# Side-chain requirements of a nanobody interface with a Campylobacter WGR domain

The target was a WGR domain-containing protein from Campylobacter, possibly represented by a single domain: MVNTLIKNTRYYKIDLSSTLFNEYLVERVYGNSTYKAPTGKRSNYFNSLLEAKEFIFKLVKSKTKKGYVEIK

The starting design was a nanobody (VHH): QVQLQESGGGLVQAGSSLRLACAATGSTDNIAVMGWYRQAPGKQRGMVAIISNIGNTNYADSVKGRFTISRDNAKNTVYLQMNSLKPEDTATYYCHAITRLSGGGYLAFKHYWGQGTQVTVSS

Predicted starting complex, target first:
């Protein structure tokens, strides 16, 4: 499951996956598309899918308040 | 390559409405975001309204409730309906498009700008 958000030259990509240990990984990669490399990357682990999805929902809502839009 | 052509600018009295249009031509298949930015003399260029390829929108706080962005999916054209215009809306309005490039390791985007259309709002 992937969410990609854009604000002008800035991007914020959120990846949700499962691990081999019944955990859920949320990875975020963000940066400015005018540079070759991302500004940063963050990872968070969750014991439940519901917690991971709630975390993603809050991230998307926060970025939307900052002027980002979700793309496909 | 994407080409953007703005239209609909002009001189109007405060309280009036204007509708801007921006037509995208060329290699338009991968347009992810279109929208409008504006710049007044001595100010930085700022976002006014943007719309994504899934219909997600965002607006500058100063225009919320007065301006509405929309797109015609068949024409690769976005519109900005500007109601209740104020003198502080006076600016050059630039159409902006972002395309998503395929085949990159990280997200790859290209940015395209129109030449701008002047909106002048007199009191």
């Amino acid at each position: 499951m992937v969410n990609t958000l854009i604000k002008n030259t800035r991007y914020y990509k959120i990846d949700l996956s499962s691990t081999l240990f019944n955990e859920y990984l949320v990875e975020r990669v963000y940066g400015n598309s005018t540079y070759k490399a991302p500004t940063g990357k963050r990872s968070n682990y969750f014991n439940s899918l519901l917690e991971a999805k709630e975390f993603i929902f809050k991230l998307v809502k926060s970025k939307t308040k900052k002027g980002y839009v979700e793309i496909k | 390559q994407v080409q953007l052509q703005e239209s609909g600018g002009g001189l109007v009295q405060a309280g009036s409405s204007l509708r801007l249009a921006c037509a995208a031509t060329g290699s338009t298949d991968n347009i992810a975001v279109m929208g409008w930015y504006r710049q007044a003399p001595g100010k930085q260029r700022g976002m006014v309204a943007i719309i994504s390829n899934i219909g997600n929108t965002n607006y500058a706080d100063s225009v919320k409730g007065r301006f509405t962005i929309s797109r015609d999916n068949a024409k690769n054209t976005v519109y900005l309906q500007m109601n209740s215009l104020k003198p502080e809306d006076t600016a050059t309005y630039y159409c902006h498009a972002i395309t998503r490039l395929s085949g990159g390791g990280y997200l790859a985007f290209k940015h395209y700008w129109g030449q701008g259309t002047q909106v002048t709002v007199s009191s």

Numbering runs sequentially along each chain, without an antibody scheme. All structures and binding outcomes here are predictions, unsupported by affinity measurements.

The nanobody's CDR2 lay along the target's C-terminal stretch, covering V69 to K72 and hydrogen bonding to the backbone of T64, Y68, E70 and K72. From CDR1, A32 met target I71 and V33 met target I6 and V69. CDR3 spread across a neighbouring surface that included target I6, N8, T9, Y11, S33 and P38. Each variant was made from, and compared with, the best design so far, called the incumbent.

(1) The first variant combined N56R and N58T in CDR2. N56 had touched target V69 and E70 and bonded to the E70 backbone, while N58 had bonded to the target backbone at T64 and Y68. The variant ranked worse. It could not be placed reliably, perhaps because a long arginine and a short threonine could not reproduce the asparagines' hydrogen bonds.

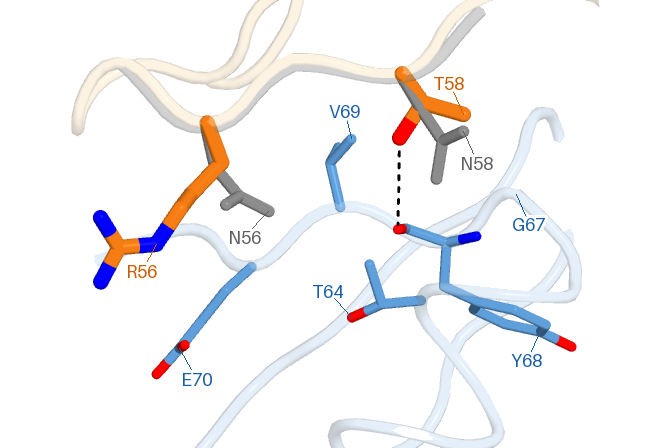
N56R and N58T beside target T64 and G67 to E70, with old side chains gray, new ones orange and target residues blue. Throughout, dashed lines are the polar contacts of just the one model drawn; only those that persist from model to model count as bonds in the text.

(2) R100H replaced a CDR3 arginine that hydrogen bonded to the backbone of target K72. Predicted binding was far worse, and the pose became uncertain. Histidine, shorter and mostly uncharged, probably could not reach the end of the target chain.

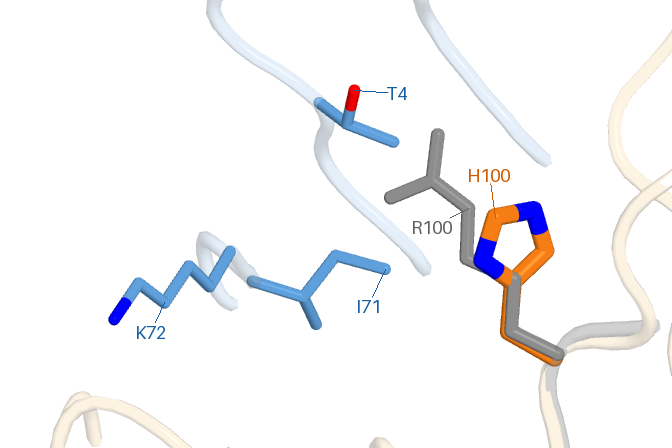
R100H with target T4, I71 and K72.

(3) N58L was paired with H111N. N58 had bonded to the target backbone beside G67, and H111 in CDR3 had rested against target N8 and T9. The pair ranked far worse and gave no dependable pose. Leucine's side chain cannot hydrogen bond, a plausible cause, although the edits were not separated.

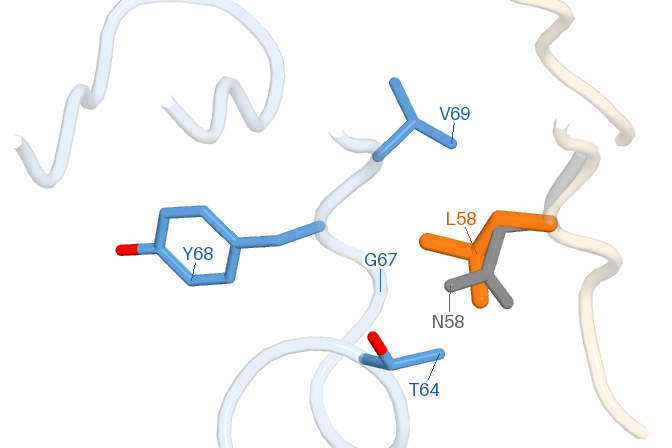
N58L near target T64 and G67 to V69, overlaid on the earlier design's pose.

(4) S52N and Y106M changed a CDR2 serine that sat against target V69 and I71 and bonded to the E70 backbone, and a CDR3 tyrosine that touched target V29 and P38. Together they were expected to hurt greatly. No binding mode was clear, but asparagine may have been too large for the serine's space.

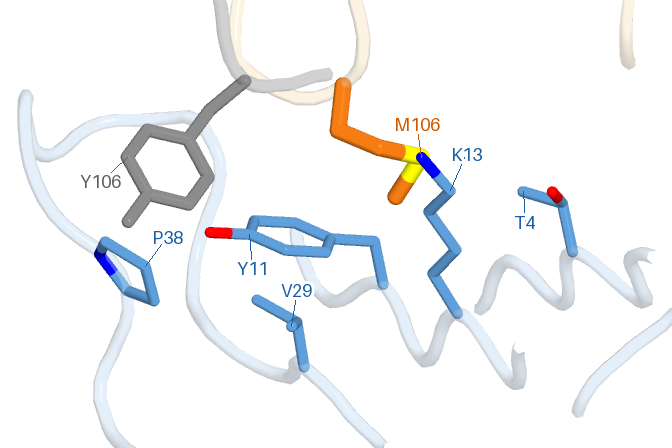
Y106M near target T4, Y11, K13, V29 and P38, overlaid on the earlier design's pose.

(5) T57F and H111G altered a CDR2 threonine that only grazed target V69 and the histidine against target N8 and T9. This variant was predicted to bind worse. F57 remained peripheral, and G111 kept no consistent contact. Binder I54 and I98 gained contacts with target I71 and I6, respectively, but these may not have offset the loss at position 111.

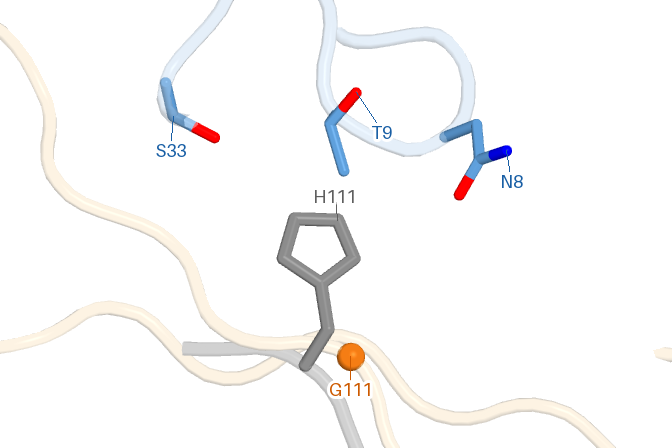
H111G with target N8, T9 and S33.

(6) I54Y placed an aromatic ring where a CDR2 isoleucine had lain against target E70 and K72. It ranked far worse, with no trustworthy pose. The bulky ring probably fitted poorly between these long side chains.

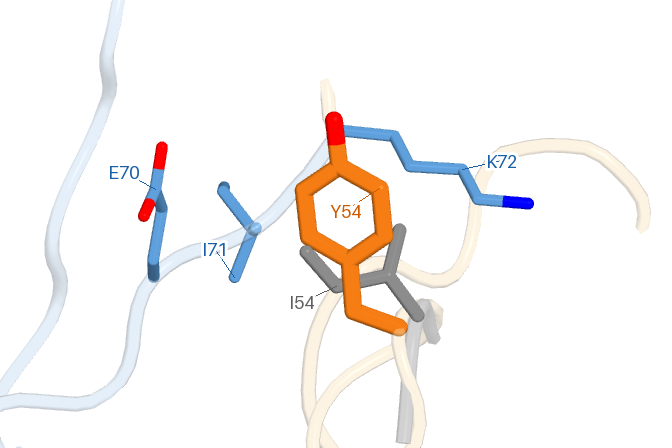
I54Y with target E70, I71 and K72.

(7) S52M and N58L replaced the serine bonded to target E70 and the asparagine bonded to target T64 and Y68. The result was a far worse predicted binder, whose placement was unresolved. Both edits removed side chains able to bond to backbone, and methionine may also have crowded the interface.

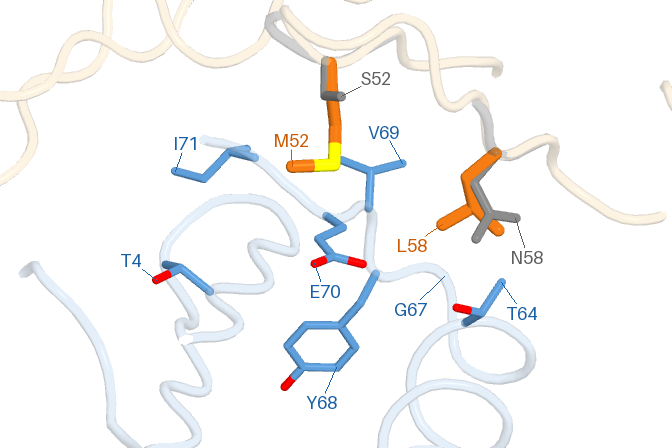
S52M and N58L near target T4, T64 and G67 to I71, overlaid on the earlier design's pose.

(8) I98A shortened a CDR3 residue that leaned on target N8. The edit was expected to hurt. Alanine made no lasting contact, suggesting that the isoleucine's bulk was needed to reach the target.

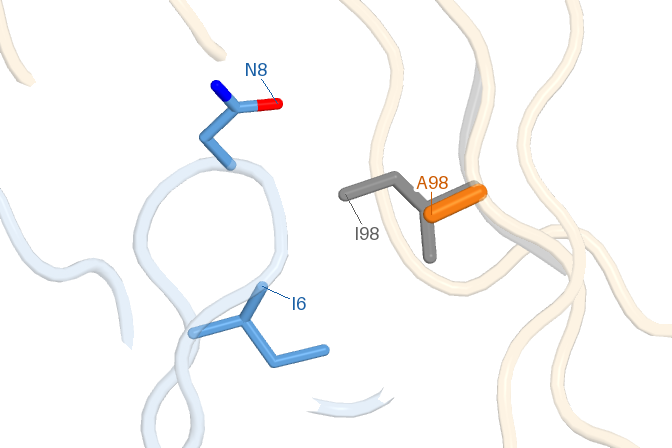
I98A with target I6 and N8.

(9) N53D introduced a negative charge at a CDR2 residue bonded to the backbone of target K72. It ranked better and became the incumbent. D53 kept the bond and also settled against target I71 and K72, while binder Y106 left target P38. Attraction to the lysine's positive charge was a reasonable explanation, though no salt bridge was identified.

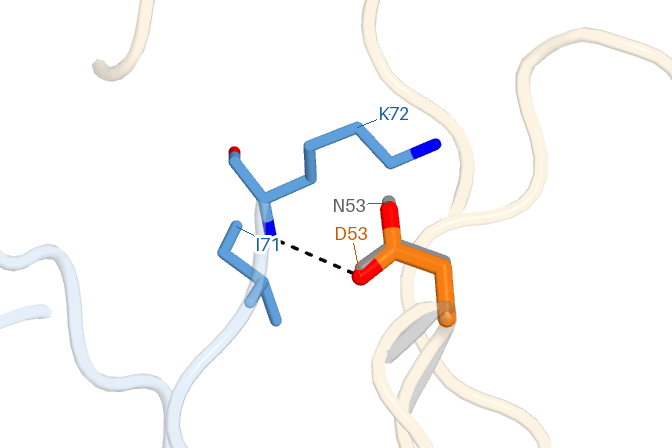
N53D with target I71 and K72.

(10) On the N53D background, A32V enlarged the residue touching target I71, and Y106I replaced a tyrosine now lying against target K13. The ranking was essentially unchanged, and the incumbent stayed. V32 still met I71, whereas I106 only brushed K13. Either both edits were tolerated or their effects cancelled.

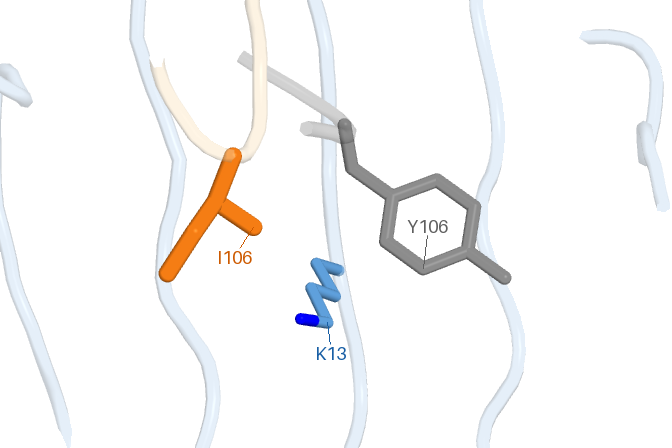
Y106I beside target K13, with the old binder overlaid on the new pose.

(11) S52G removed the side chain wedged against target V69 to I71, and L107M changed a CDR3 leucine touching target Y11. Predicted binding stayed about level, so neither was kept. G52 made only faint contact and binder N56 lost its bond to target E70, while M107 still met Y11. New contacts from binder Y106 to target Y11, V29 and P38 may have compensated.

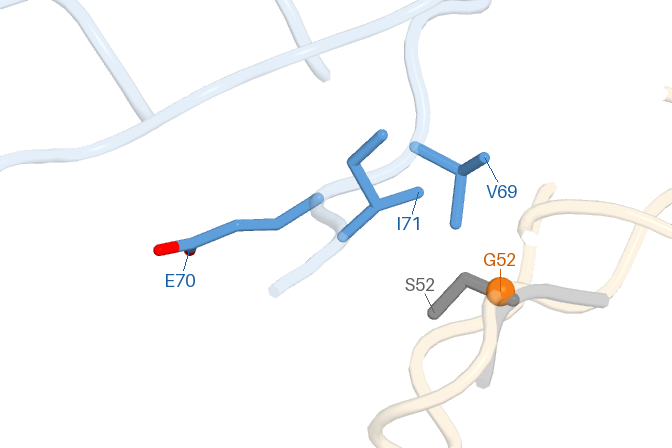
S52G with target V69, E70 and I71.

(12) D53Y and I54M changed adjacent residues that both touched target I71 and K72, with D53 also bonding to the K72 backbone and I54 reaching E70. The variant ranked far worse and lacked a credible pose. Trading the aspartate for a large neutral ring was a likely cause, but methionine may have contributed.

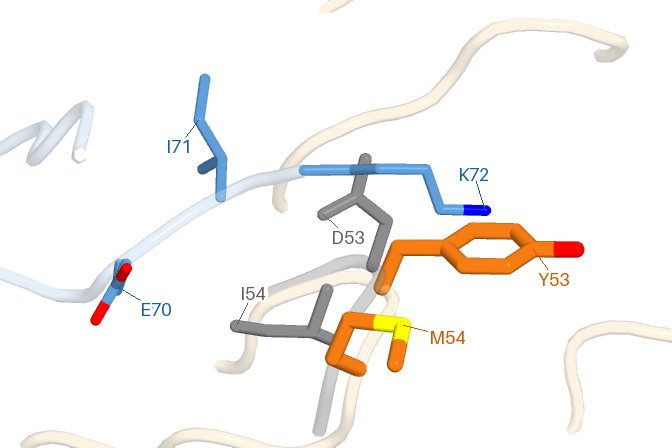
D53Y and I54M near target E70 to K72, overlaid on the earlier design's pose.

(13) S52T added one methyl group to the serine that met target V69 and I71 and bonded to the E70 backbone. It was predicted to bind far worse, and no pose was well supported. Since threonine retains the hydroxyl, crowding was the likelier reason, consistent with the asparagine and methionine variants.

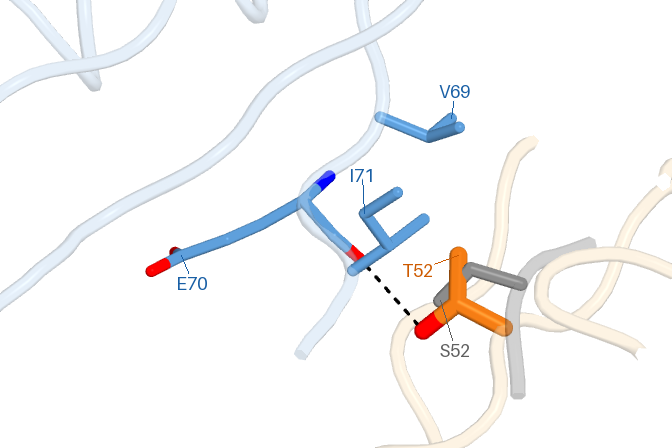
S52T with target V69, E70 and I71.

(14) I50F enlarged a CDR2 residue resting on target V69. A worse ranking followed. F50 scarcely met V69, although binder I98 gained target I6 and binder Y106 gained target V29 and P38. The ring apparently could not sit against the valine as an aliphatic group had.

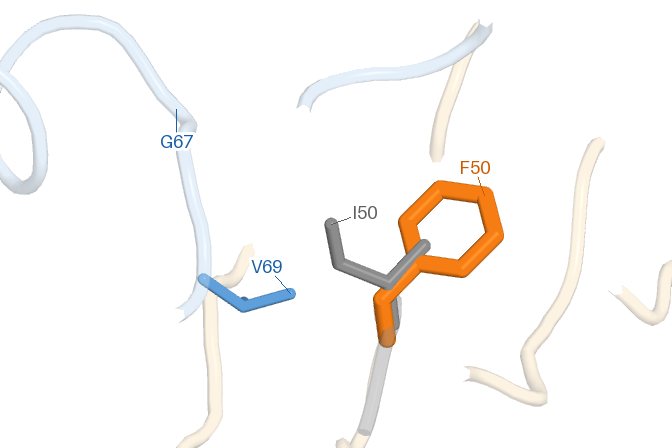
I50F with target G67 and V69.

(15) S52A removed the hydroxyl from the serine bonded to target E70, and Y106M replaced the tyrosine against target K13. The combination was expected to hurt. A52 still touched V69 and I71, and M106 still touched K13, but neither A52 nor binder N56 bonded to E70. The glycine variant had lost the same bonds without an overall cost, so they did not fully explain this result.

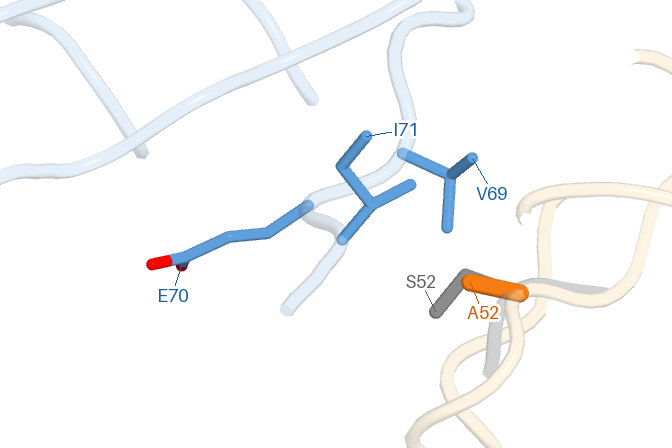
S52A with target V69, E70 and I71.

(16) F109H changed the CDR3 phenylalanine lying against target I6 and I71. Predicted binding was worse. H109 only skimmed target I6 and S33, and its smaller, more polar ring was probably a poor partner for the isoleucines.

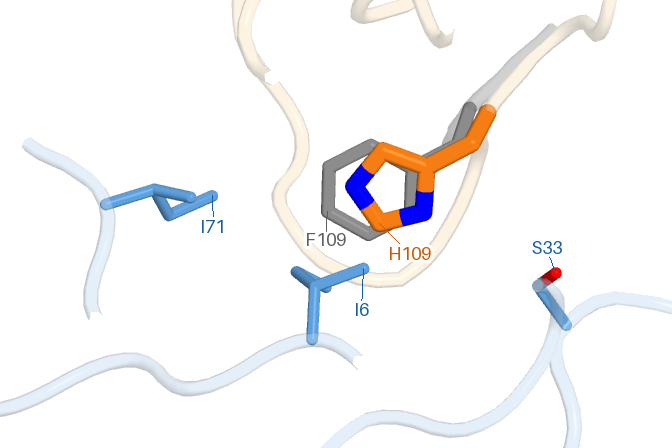
F109H with target I6, S33 and I71.

(17) I54L and L107P altered the residues touching target E70 to K72 and target Y11, respectively. The variant ranked about the same and was not adopted. L54 preserved the isoleucine's contacts, and P107 met both Y11 and K13. Unlike tyrosine, a similarly sized aliphatic side chain seemed acceptable at position 54.

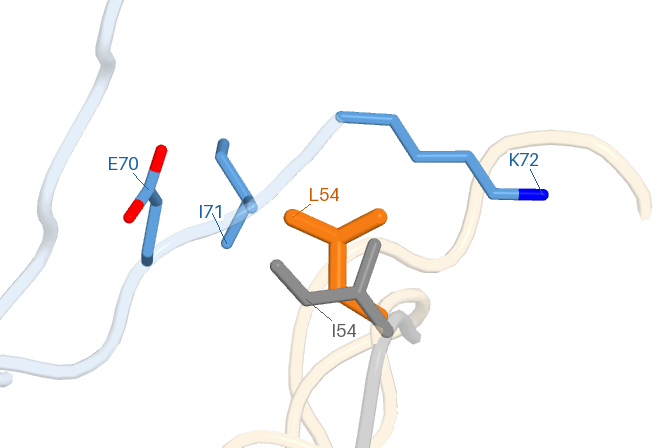
I54L with target E70, I71 and K72.

(18) I50V trimmed the residue on target V69, while L107Y enlarged the one on target Y11. The pair was predicted to bind better and joined N53D in the incumbent. V50 kept its contact, and Y107 retained Y11 while reaching target K36 and hydrogen bonding to its backbone. That extension offered a plausible reason, though neither edit was tested alone.

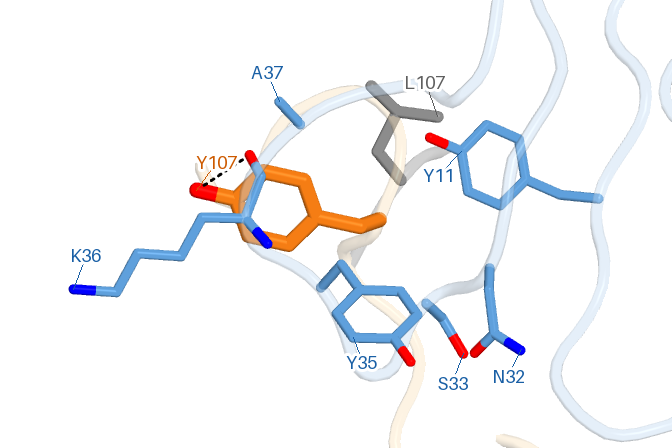
L107Y with target Y11, N32, S33 and Y35 to A37.

(19) Y107R replaced the tyrosine spanning target Y11 and K36, and H111P replaced the histidine against target N8 and T9. This variant ranked better and became the incumbent. R107 gave up Y11 and the K36 bond but lay along target S33, Y35 and K36, while P111 kept T9. Binder H96 now bonded to target N8, binder I98 reached target I6, and the binder's F109 backbone bonded to target S33. CDR3 may have seated more favorably as a whole, with neither edit demonstrably responsible.

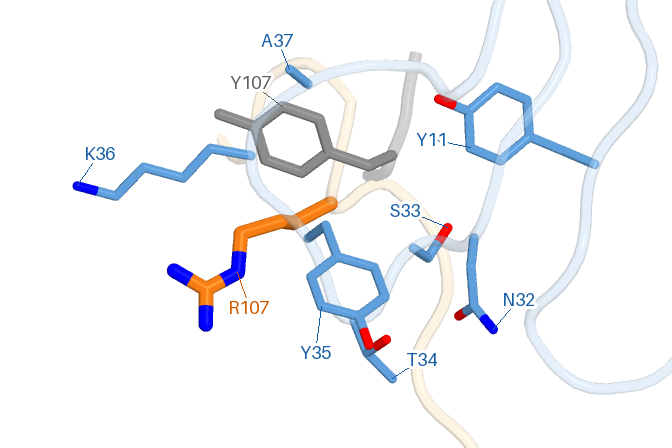
Y107R with target Y11 and N32 to A37.

The best design overall carried I50V, N53D, L107R and H111P. It ranked far better than the start, with a confidently predicted interface, and its sequence was: QVQLQESGGGLVQAGSSLRLACAATGSTDNIAVMGWYRQAPGKQRGMVAVISDIGNTNYADSVKGRFTISRDNAKNTVYLQMNSLKPEDTATYYCHAITRLSGGGYRAFKPYWGQGTQVTVSS

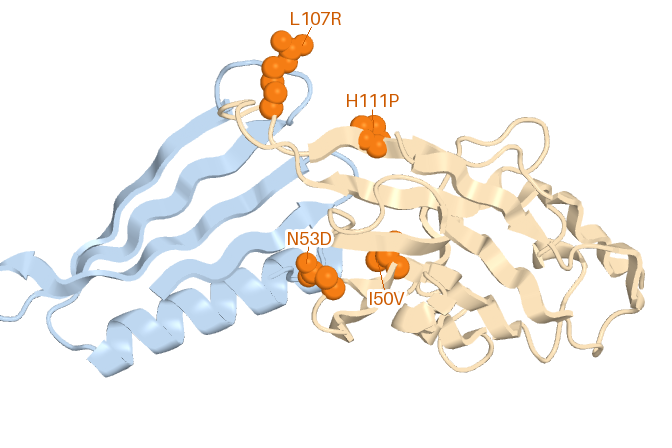
The final complex, with the target pale blue, the binder pale orange and side chains differing from the start shown as orange spheres.

For this target, the predictions favored a close-fitting CDR2 along the C-terminal stretch. Binder position 50 suited a modest aliphatic group against target V69, position 52 serine, position 53 aspartate beside target K72, and position 54 isoleucine or leucine. Binder N56 and N58 were best kept for their bonds to the target backbone, although they were changed only in paired edits.

In CDR3, the predictions favored isoleucine at 98, arginine at 100 and phenylalanine at 109 against target I6 and I71. Position 107 was permissive, and the best designs had a long polar or aromatic side chain there reaching the target loop around K36. Proline at 111, paired with R107, maintained contact with target T9. The changes to avoid were anything larger than serine at 52, aromatic rings at 50 and 54, alanine at 98, and histidine at 100 or 109.